Q: The starting design is an antibody Fv against an AlpA family transcriptional regulator. How does it sit on its target?

Target: MPRHLYGAGEIAARLGVSRQRARQIIDRPDFPEPYDRLGMGAVWLKRDVESWIAEHRPHLGEPDEE

Starting design: VH: EVQLVESGGGLVQPGGSLRLSCAASGYTFSLSISHWVRQAPGKGLEWIGGISLYKGITIFSPKFKGRFTISADTSKNTAYLQMNSLRAEDTAVYYCARSYTSLFLDYWGQGTLVTVSS VL: DIQMTQSPSSLSASVGDRVTITCRASSSVGSYLAHWYQQKPGKAPKLLIYSTSRLESGVPSRFSGSRSGTDFTLTISSLQPEDFATYYCQQYDSSTMTLTFGQGTKVEIK

Computed backbone of the complex, before any changes:
């Protein structure tokens, strides 16, 4: 996975939740739109997901740097 | 290259109607959010609303009273702003903008001028 | 709904000056971030800073952003000729899913 992108699995890991719970969060009206769709599924910009986390889940802090 | 090109602006009489277009290229239009923002001469920015085709929702600023409608056509990669019952205070430059998040607008078109005058 | 008040409404400054613009949100509930846009005369706004302190790609490091409570600050550490513009802050209201801009701060040459 490119350093600037998240897939659904990366989002679940970042949120610290199950895959089922992550899907519920991803499907919310306020969650970021996917940047693109690949054969393996949708991908999101890390910028957009981290901005959403900073607004809605500030207790999770900053992501690990790569 | 990302581009957003607004068109359809011009002079319109009070009470008239106008449809603005925002032609998008250089990204996957159907996955993004398209927004309209206006700026009256010498004034600040005012967010009108946005449309997400991916989620099937449209959200408007509460300041608008249903005179404006936002729509999009994915086959043409174009977003629209339909404006009805126009008034002098609707005179503004109208921008379209893109986002992938509800939080901020990461790319803007150059705008189209709408003048509402007798 | 959230209201954004920028201070000052305008300022005059010289090249090389440190410039500070403040944006105050009317409420801290559901609003942890502010975003900043730069607009030059006759041009569209451009995203400058997102999520309070993150620079958009291509934005010079002399720009920075910070938060203290409901006060958000944009700082230009050493003003350059191309920085004379109007700056807008913006927030997202999670309760209404709407965006609100501040009224703008015009930075003029002294």
């Amino acid at each position: 996975m490119p350093r600037h992108l998240y897939g659904a699995g990366e989002i679940a890991a970042r949120l610290g939740v199950s895959r089922q719970r992550a899907r519920q969060i991803i499907d919310r009206p306020d969650f970021p739109e996917p940047y693109d769709r690949l054969g393996m599924g949708a991908v999101w910009l890390k910028r957009d997901v981290e901005s959403w986390i900073a607004e809605h889940r500030p207790h999770l802090g900053e992501p690990d740097e790569e | 290259e990302v581009q957003l090109v607004e068109s359809g602006g011009g002079l319109v009489q009070p009470g008239g109607s106008l449809r603005l277009s925002c032609a998008a290229s250089g990204y996957t239009f159907s996955l993004s959010i398209s927004h309209w923002v206006r700026q009256a001469p010498g004034k600040g920015l005012e967010w009108i609303g946005g449309i997400s085709l991916y989620k099937g929702i449209t959200i408007f600023s509460p300041k608008f009273k249903g005179r404006f409608t936002i729509s999009a056509d994915t086959s043409k990669n174009t977003a629209y702003l339909q404006m009805n019952s126009l008034r002098a205070e609707d005179t503004a430059v109208y921008y379209c903008a893109r986002s992938y998040t509800s939080l901020f607008l990461d790319y803007w078109g150059q705008g189209t001028l709408v003048t509402v005058s007798s | 709904d959230i209201q954004m008040t920028q201070s000052p409404s305008s300022l005059s400054a010289s090249v090389g000056d440190r410039v500070t613009i403040t944006c105050r949100a009317s409420s801290s509930v559901g609003s942890y971030l502010a975003h900043w846009y730069q607009q030059k005369p006759g041009k569209a706004p451009k995203l400058l800073i997102y999520s309070t302190s993150r620079l958009e790609s291509g934005v010079p490091s002399r720009f920075s952003g910070s938060r203290s409570g409901t006060d958000f600050t944009l700082t230009i550490s050493s003003l350059q000729p191309e920085d004379f513009a109007t700056y807008y802050c913006q927030q997202y209201d999670s309760s209404t899913m709407t965006l609100t801009f501040g009224q703008g701060t015009k930075v003029e040459i002294k």

A: All structures and effects here are predictions, with no binding measurements behind them. H: and L: mark the antibody's heavy and light chains, unprefixed residues are the target's, and numbering runs sequentially along each chain.

CDR-H1 and CDR-H2 cover the loop and strand from R28 to R37. In CDR-H3, H:Y100 forms a backbone-to-backbone hydrogen bond with E33, while H:L103 and H:F104 rest on the helix carrying R47, S51 and E55. The light chain meets the same helix, and H:D106 and L:E56 form salt bridges with R47.

Q: What happens in the first round, with H:I57M and L:S31H?

A: Predicted binding is about the same, so the starting design remains the baseline, the best design so far. Methionine lies against P29 as isoleucine does, a like-for-like hydrophobic swap. In CDR-L1, the serine only grazes E55 and the histidine finds no lasting partner.

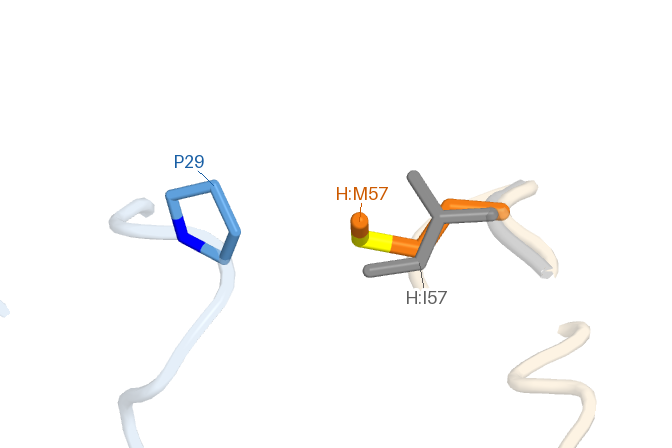
H:I57M is shown beside P29, with the old side chain gray, the new one orange and the target blue. Dashes in these pictures mark polar contacts in a single prediction; the text follows the consensus of the predictions, so the two can differ.

Q: What about L:S94R in CDR-L3?

A: This mutation is predicted to improve binding, and it enters the baseline. Serine hardly reaches H56, whereas arginine lies against E55 and H56 and forms a salt bridge with E55. The backbone of L:L33 also gains a hydrogen bond to E55. A long, positive side chain appears to suit this acidic spot on the helix.

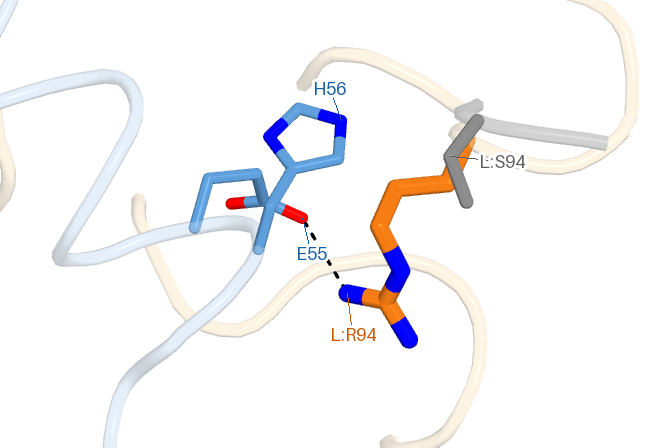
L:S94R is shown with target residues E55 and H56.

Q: How do H:Y27G and L:R54S fare?

A: Together they are predicted to improve binding, and both are kept. Neither position, in CDR-H1 or CDR-L2, holds the target before or after; the starting salt bridge from L:R54 to E62 is already absent in this baseline.

Elsewhere, L:R94 gains a hydrogen bond to the E55 backbone, L:Y32 shifts from P58 to R57, and L:R67 comes near the similarly charged R57. H:K55 loses a salt bridge with E33, and H:D106 loses its packing against R47. These mixed changes do not clearly explain the gain, and neither mutation can be credited alone.

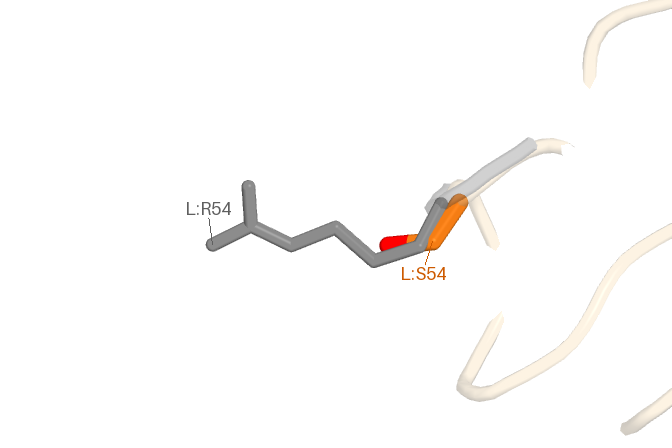
L:R54S is shown with no target residue near enough to draw.

Q: And H:Y100D with H:L103Y, both in CDR-H3?

A: The pair is predicted to impair binding severely and is discarded. In the baseline, H:Y100 lies against P34 and Y35 and bonds to the E33 backbone, while H:L103 covers S51 and E55. The variant has no reliable bound arrangement. Trading a ring for a charge, or crowding the helix with a larger residue, could each be responsible.

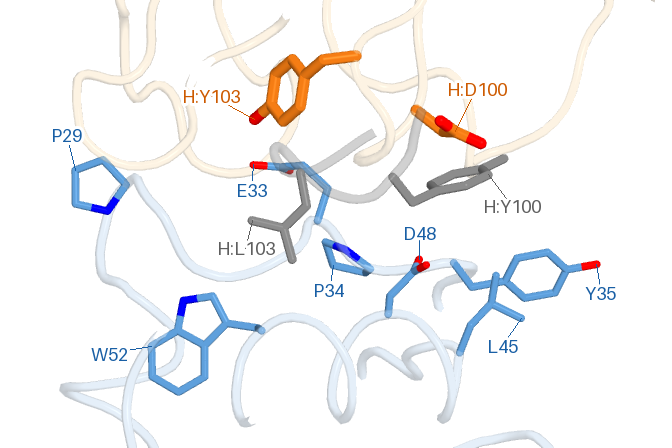
H:Y100D and H:L103Y are shown among P29, E33, P34, Y35, L45, D48 and W52.

Q: What comes of H:Y54N with L:L33F?

A: They are predicted to impair binding greatly, so the baseline stands. In CDR-H2, asparagine hydrogen-bonds to E33 and R37 but gives up the tyrosine's contact with P34. In CDR-L1, phenylalanine still meets A54 and E55, yet both it and L:Y32 lack the earlier backbone hydrogen bonds to E55. The bulkier residue may displace that loop, though the two effects cannot be separated. The new hydrogen bonds, including one from H:T28 to D36, apparently fail to compensate.

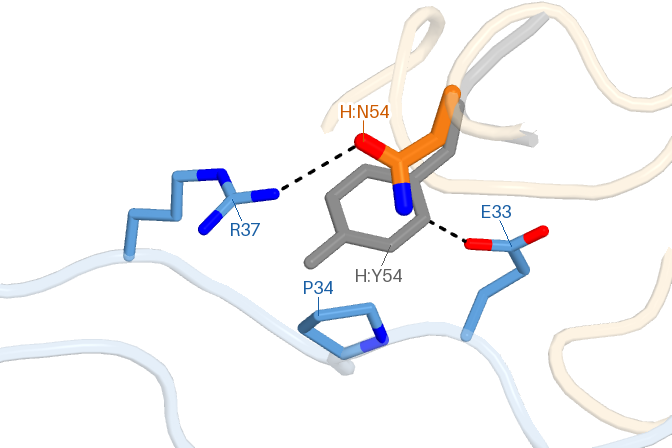
H:Y54N is shown with E33, P34 and R37.

Q: What does L:Y32F do by itself?

A: It leaves predicted binding essentially unchanged and is not adopted. Phenylalanine keeps the backbone hydrogen bond and the packing with E55, losing only the contact with R57. The tyrosine hydroxyl therefore seems to matter little.

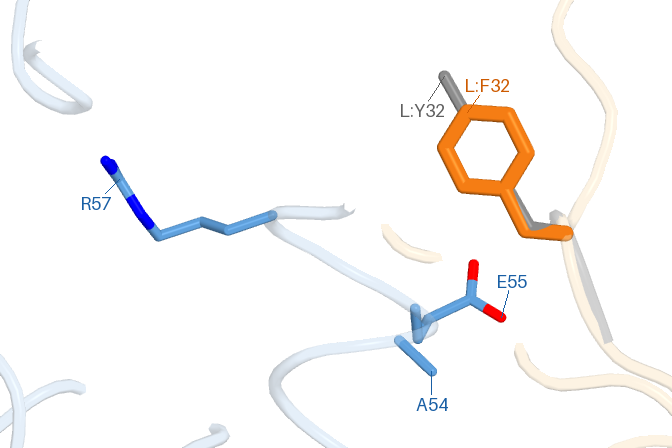
L:Y32F is shown near A54, E55 and R57.

Q: How about H:I57V and L:S31Y?

A: This combination is predicted to impair binding, and neither is kept. The shorter valine only brushes P29. L:S31 hydrogen-bonds to E55 in the current baseline, and tyrosine loses that bond, while neighbouring L:Y32 moves from R57 to P58. Either the looser packing or the missing bond could account for the decline.

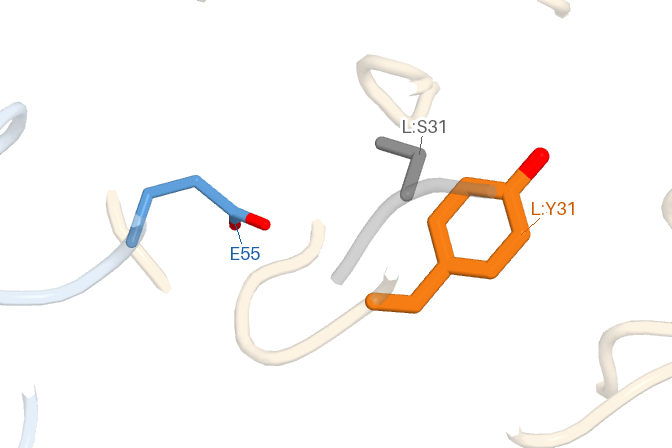
L:S31Y is shown next to E55.

Q: What is the result of H:L103D?

A: Aspartate here is predicted to impair binding sharply, so leucine stays. The leucine rests on S51 and E55, whereas the variant cannot be placed on the target with confidence. A likely reason is that it removes hydrophobic surface and puts a negative charge beside E55.

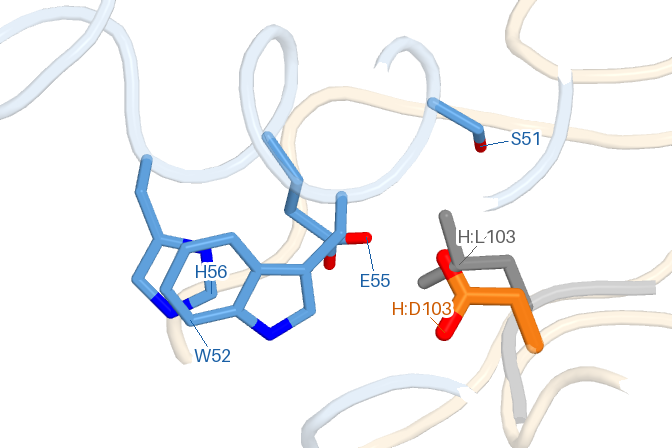
H:L103D is shown with S51, W52, E55 and H56.

Q: And the round with H:D106V and L:Y92S?

A: These are predicted to improve binding, and both join the baseline. In CDR-H3, valine gives up the salt bridge and just skims R47. In CDR-L3, the tyrosine has glancing contacts with D30, E55 and H56, and serine retains only the one with E55. L:R94 also loses its hydrogen bond to the E55 backbone.

Such losses do not explain a gain. A smaller residue might let the loops settle better, but that is conjecture, and neither mutation is tried separately.

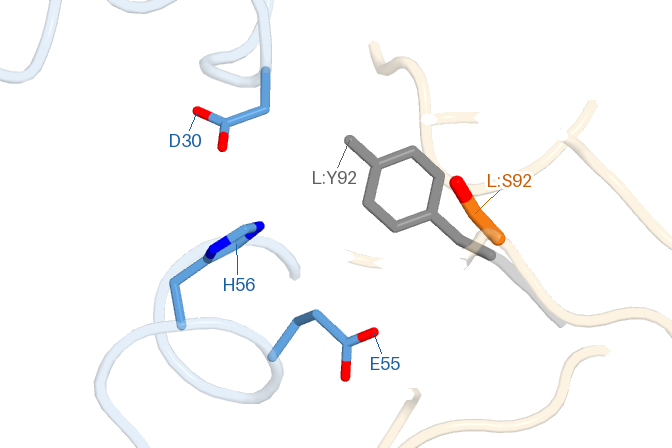
L:Y92S is shown with D30, E55 and H56.

Q: What follows from H:I57G with H:F104S?

A: They are predicted to impair binding heavily and are dropped. H:I57 sits against P29 and H:F104 against R47, and without them no dependable complex emerges. Both mutations strip away hydrophobic bulk, which plausibly costs packing on the loop and the helix, in unknown shares.

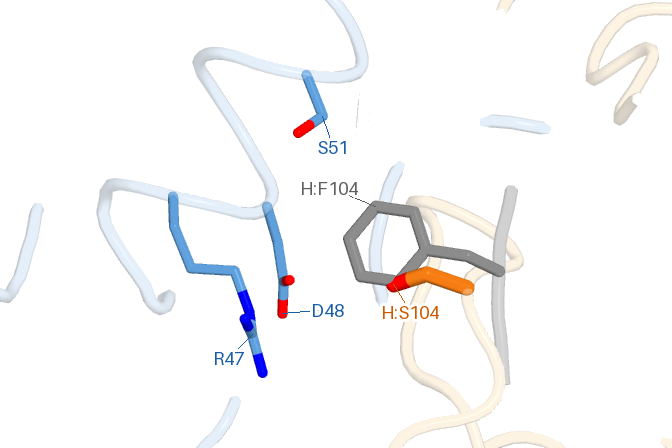
H:F104S is shown near R47, D48 and S51, with the variant laid onto the earlier design's pose.

Q: What about L:R94D?

A: The mutation is predicted to impair binding strongly, so arginine is retained. Aspartate still touches E55, but the salt bridge gives way to two neighbouring negative charges, and the H56 contact disappears. H:F104 picks up a contact with S51, evidently not enough to offset this. Taken with L:S94R, the result suggests that this position favors positive charge and reach.

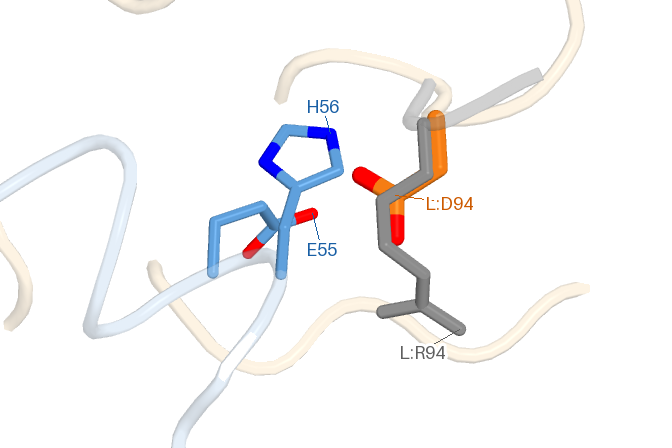
L:R94D is shown beside E55 and H56.

Q: How do H:L31N and H:K55Y compare with the baseline?

A: Predicted binding holds roughly level, and the baseline is unchanged. In CDR-H1, asparagine keeps P34 but lets go of D36 and R37. In CDR-H2, tyrosine preserves the lysine's hydrogen bonds to the R28 and F31 backbones, adds one to the I26 backbone, and spreads over D27, R28, P29 and F31 as well as E33. The gains and losses may cancel, or both may be unimportant.

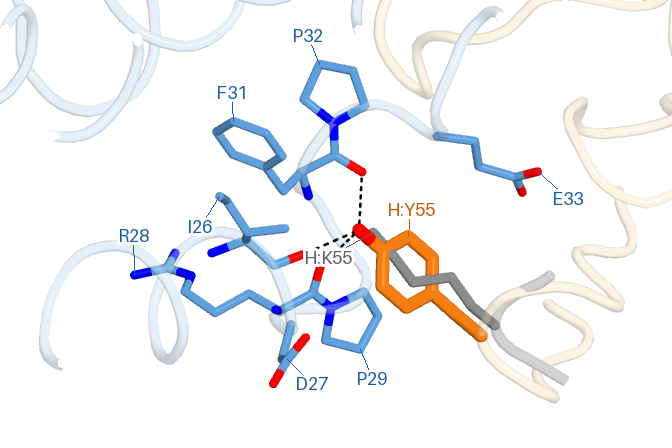
H:K55Y is shown with I26, D27, R28, P29, F31, P32 and E33.

Q: What do H:Y54M and H:F104L do?

A: By a wide margin, they are predicted to impair binding, and both are rejected. The baseline tyrosine lies across E33, P34 and R37, and the phenylalanine against R47; where the variant sits is uncertain. Both replacements are hydrophobic, so a flat aromatic ring may matter in at least one of these places.

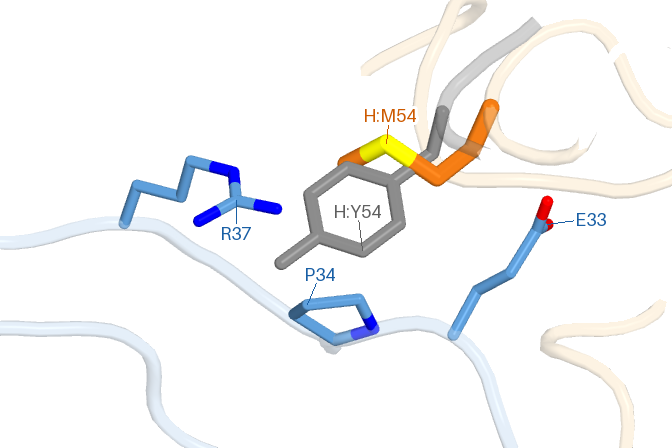
H:Y54M is shown with E33, P34 and R37.

Q: And H:L31M together with H:T101Y?

A: This pair is predicted to impair binding badly and is not carried forward. Methionine loses the leucine's hold on P34, D36 and R37. In CDR-H3, tyrosine exchanges the threonine's D48 contact for P32, S51 and W52, while H:L103 comes away from E55. The large ring may wedge the loop out of position, although the CDR-H1 loss could also contribute.

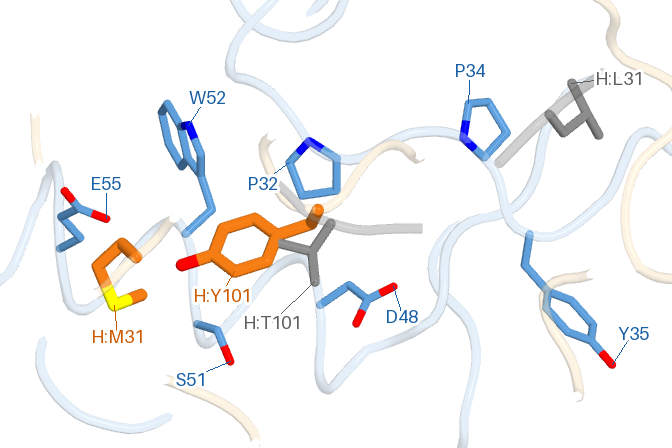
H:T101Y and H:L31M are shown among P32, P34, Y35, D48, S51, W52 and E55.

Q: What happens with H:S32G and L:Y50W?

A: Little change in binding is predicted, so the baseline stays. In CDR-H1, glycine makes a backbone hydrogen bond to E33, which serine scarcely touches, and H:T28 gains a bond to D36. In the light-chain framework, tryptophan leans on R47 as tyrosine does, suggesting that either ring can serve.

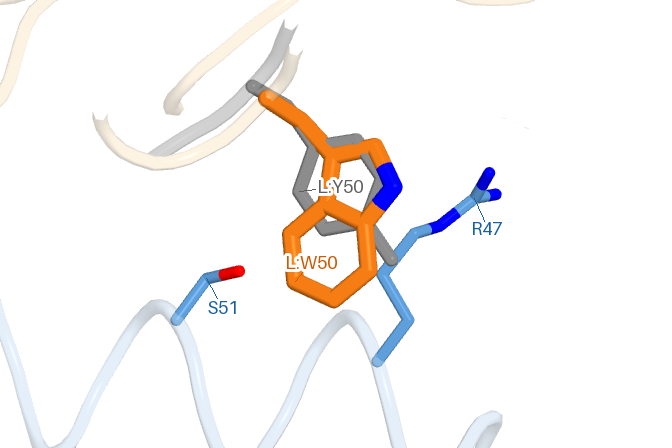
L:Y50W is shown with target residues R47 and S51.

Q: How does H:L103P with L:R94Y turn out?

A: Together they are predicted to impair binding drastically, and neither is adopted. In the baseline, the leucine covers S51 and E55, and the arginine touches H56 and pairs with E55. The variant yields no trustworthy placement. Tyrosine cannot supply the salt bridge and proline may distort CDR-H3, consistent with the sensitivity of both positions to single mutations.

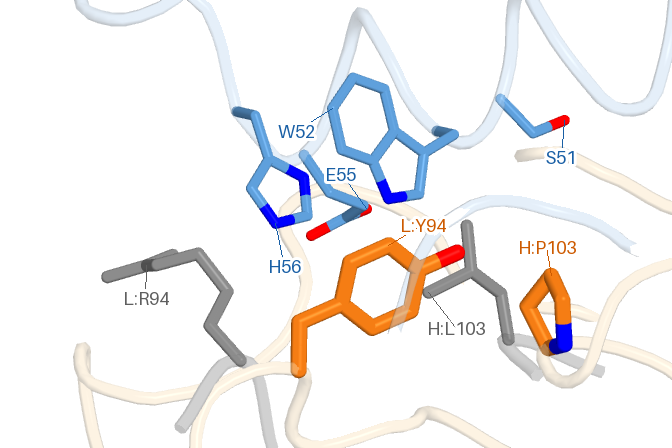
L:R94Y and H:L103P are shown with S51, W52, E55 and H56.

Q: Which design is best overall?

A: The one carrying H:Y27G, H:D106V, L:R54S, L:Y92S and L:S94R, a set predicted to improve binding greatly over the start.

Final design: VH: EVQLVESGGGLVQPGGSLRLSCAASGGTFSLSISHWVRQAPGKGLEWIGGISLYKGITIFSPKFKGRFTISADTSKNTAYLQMNSLRAEDTAVYYCARSYTSLFLVYWGQGTLVTVSS VL: DIQMTQSPSSLSASVGDRVTITCRASSSVGSYLAHWYQQKPGKAPKLLIYSTSSLESGVPSRFSGSRSGTDFTLTISSLQPEDFATYYCQQSDRSTMTLTFGQGTKVEIK

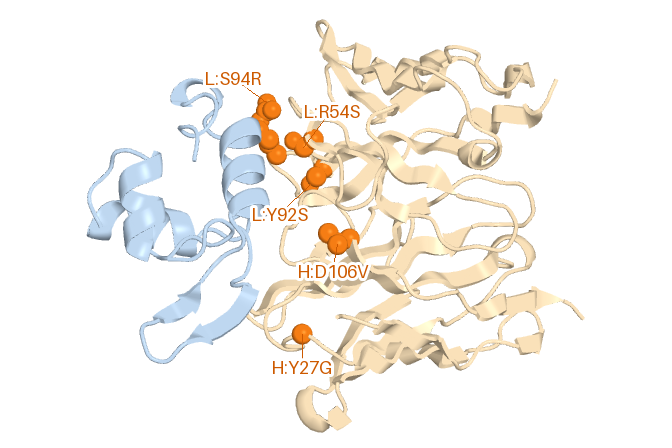
The whole final complex is shown with the target pale blue, the binder pale orange and the side chains that differ from the start as orange spheres.

Q: What does this target want from a binder?

A: The predictions most clearly favor a long, positive side chain at L:R94 and a hydrophobic one at H:L103, both meeting E55. Aspartate at either position is strongly disfavored. CDR-L1 also holds E55, through the small polar L:S31, the aliphatic L:L33 and the backbone of L:Y32, where phenylalanine serves about as well. Around R47, the favored design keeps rings at H:F104 and L:Y50 and an acid at L:E56, while the salt bridge from H:D106 appears dispensable.

Along the target's loop and strand, the predictions favor aromatic H:Y54 and H:Y100, hydrophobic H:I57 against P29, and hydrogen bonds from H:S52 and H:K55, with a compact H:T101 beside D48 on the helix. These preferences are less certain, since they rest on contacts and paired mutations. Overall, the predictions argue against negative charge near E55, stripping the interface's aromatic rings, and adding bulk at H:T101, L:S31 or L:L33, even where a variant gains new contacts.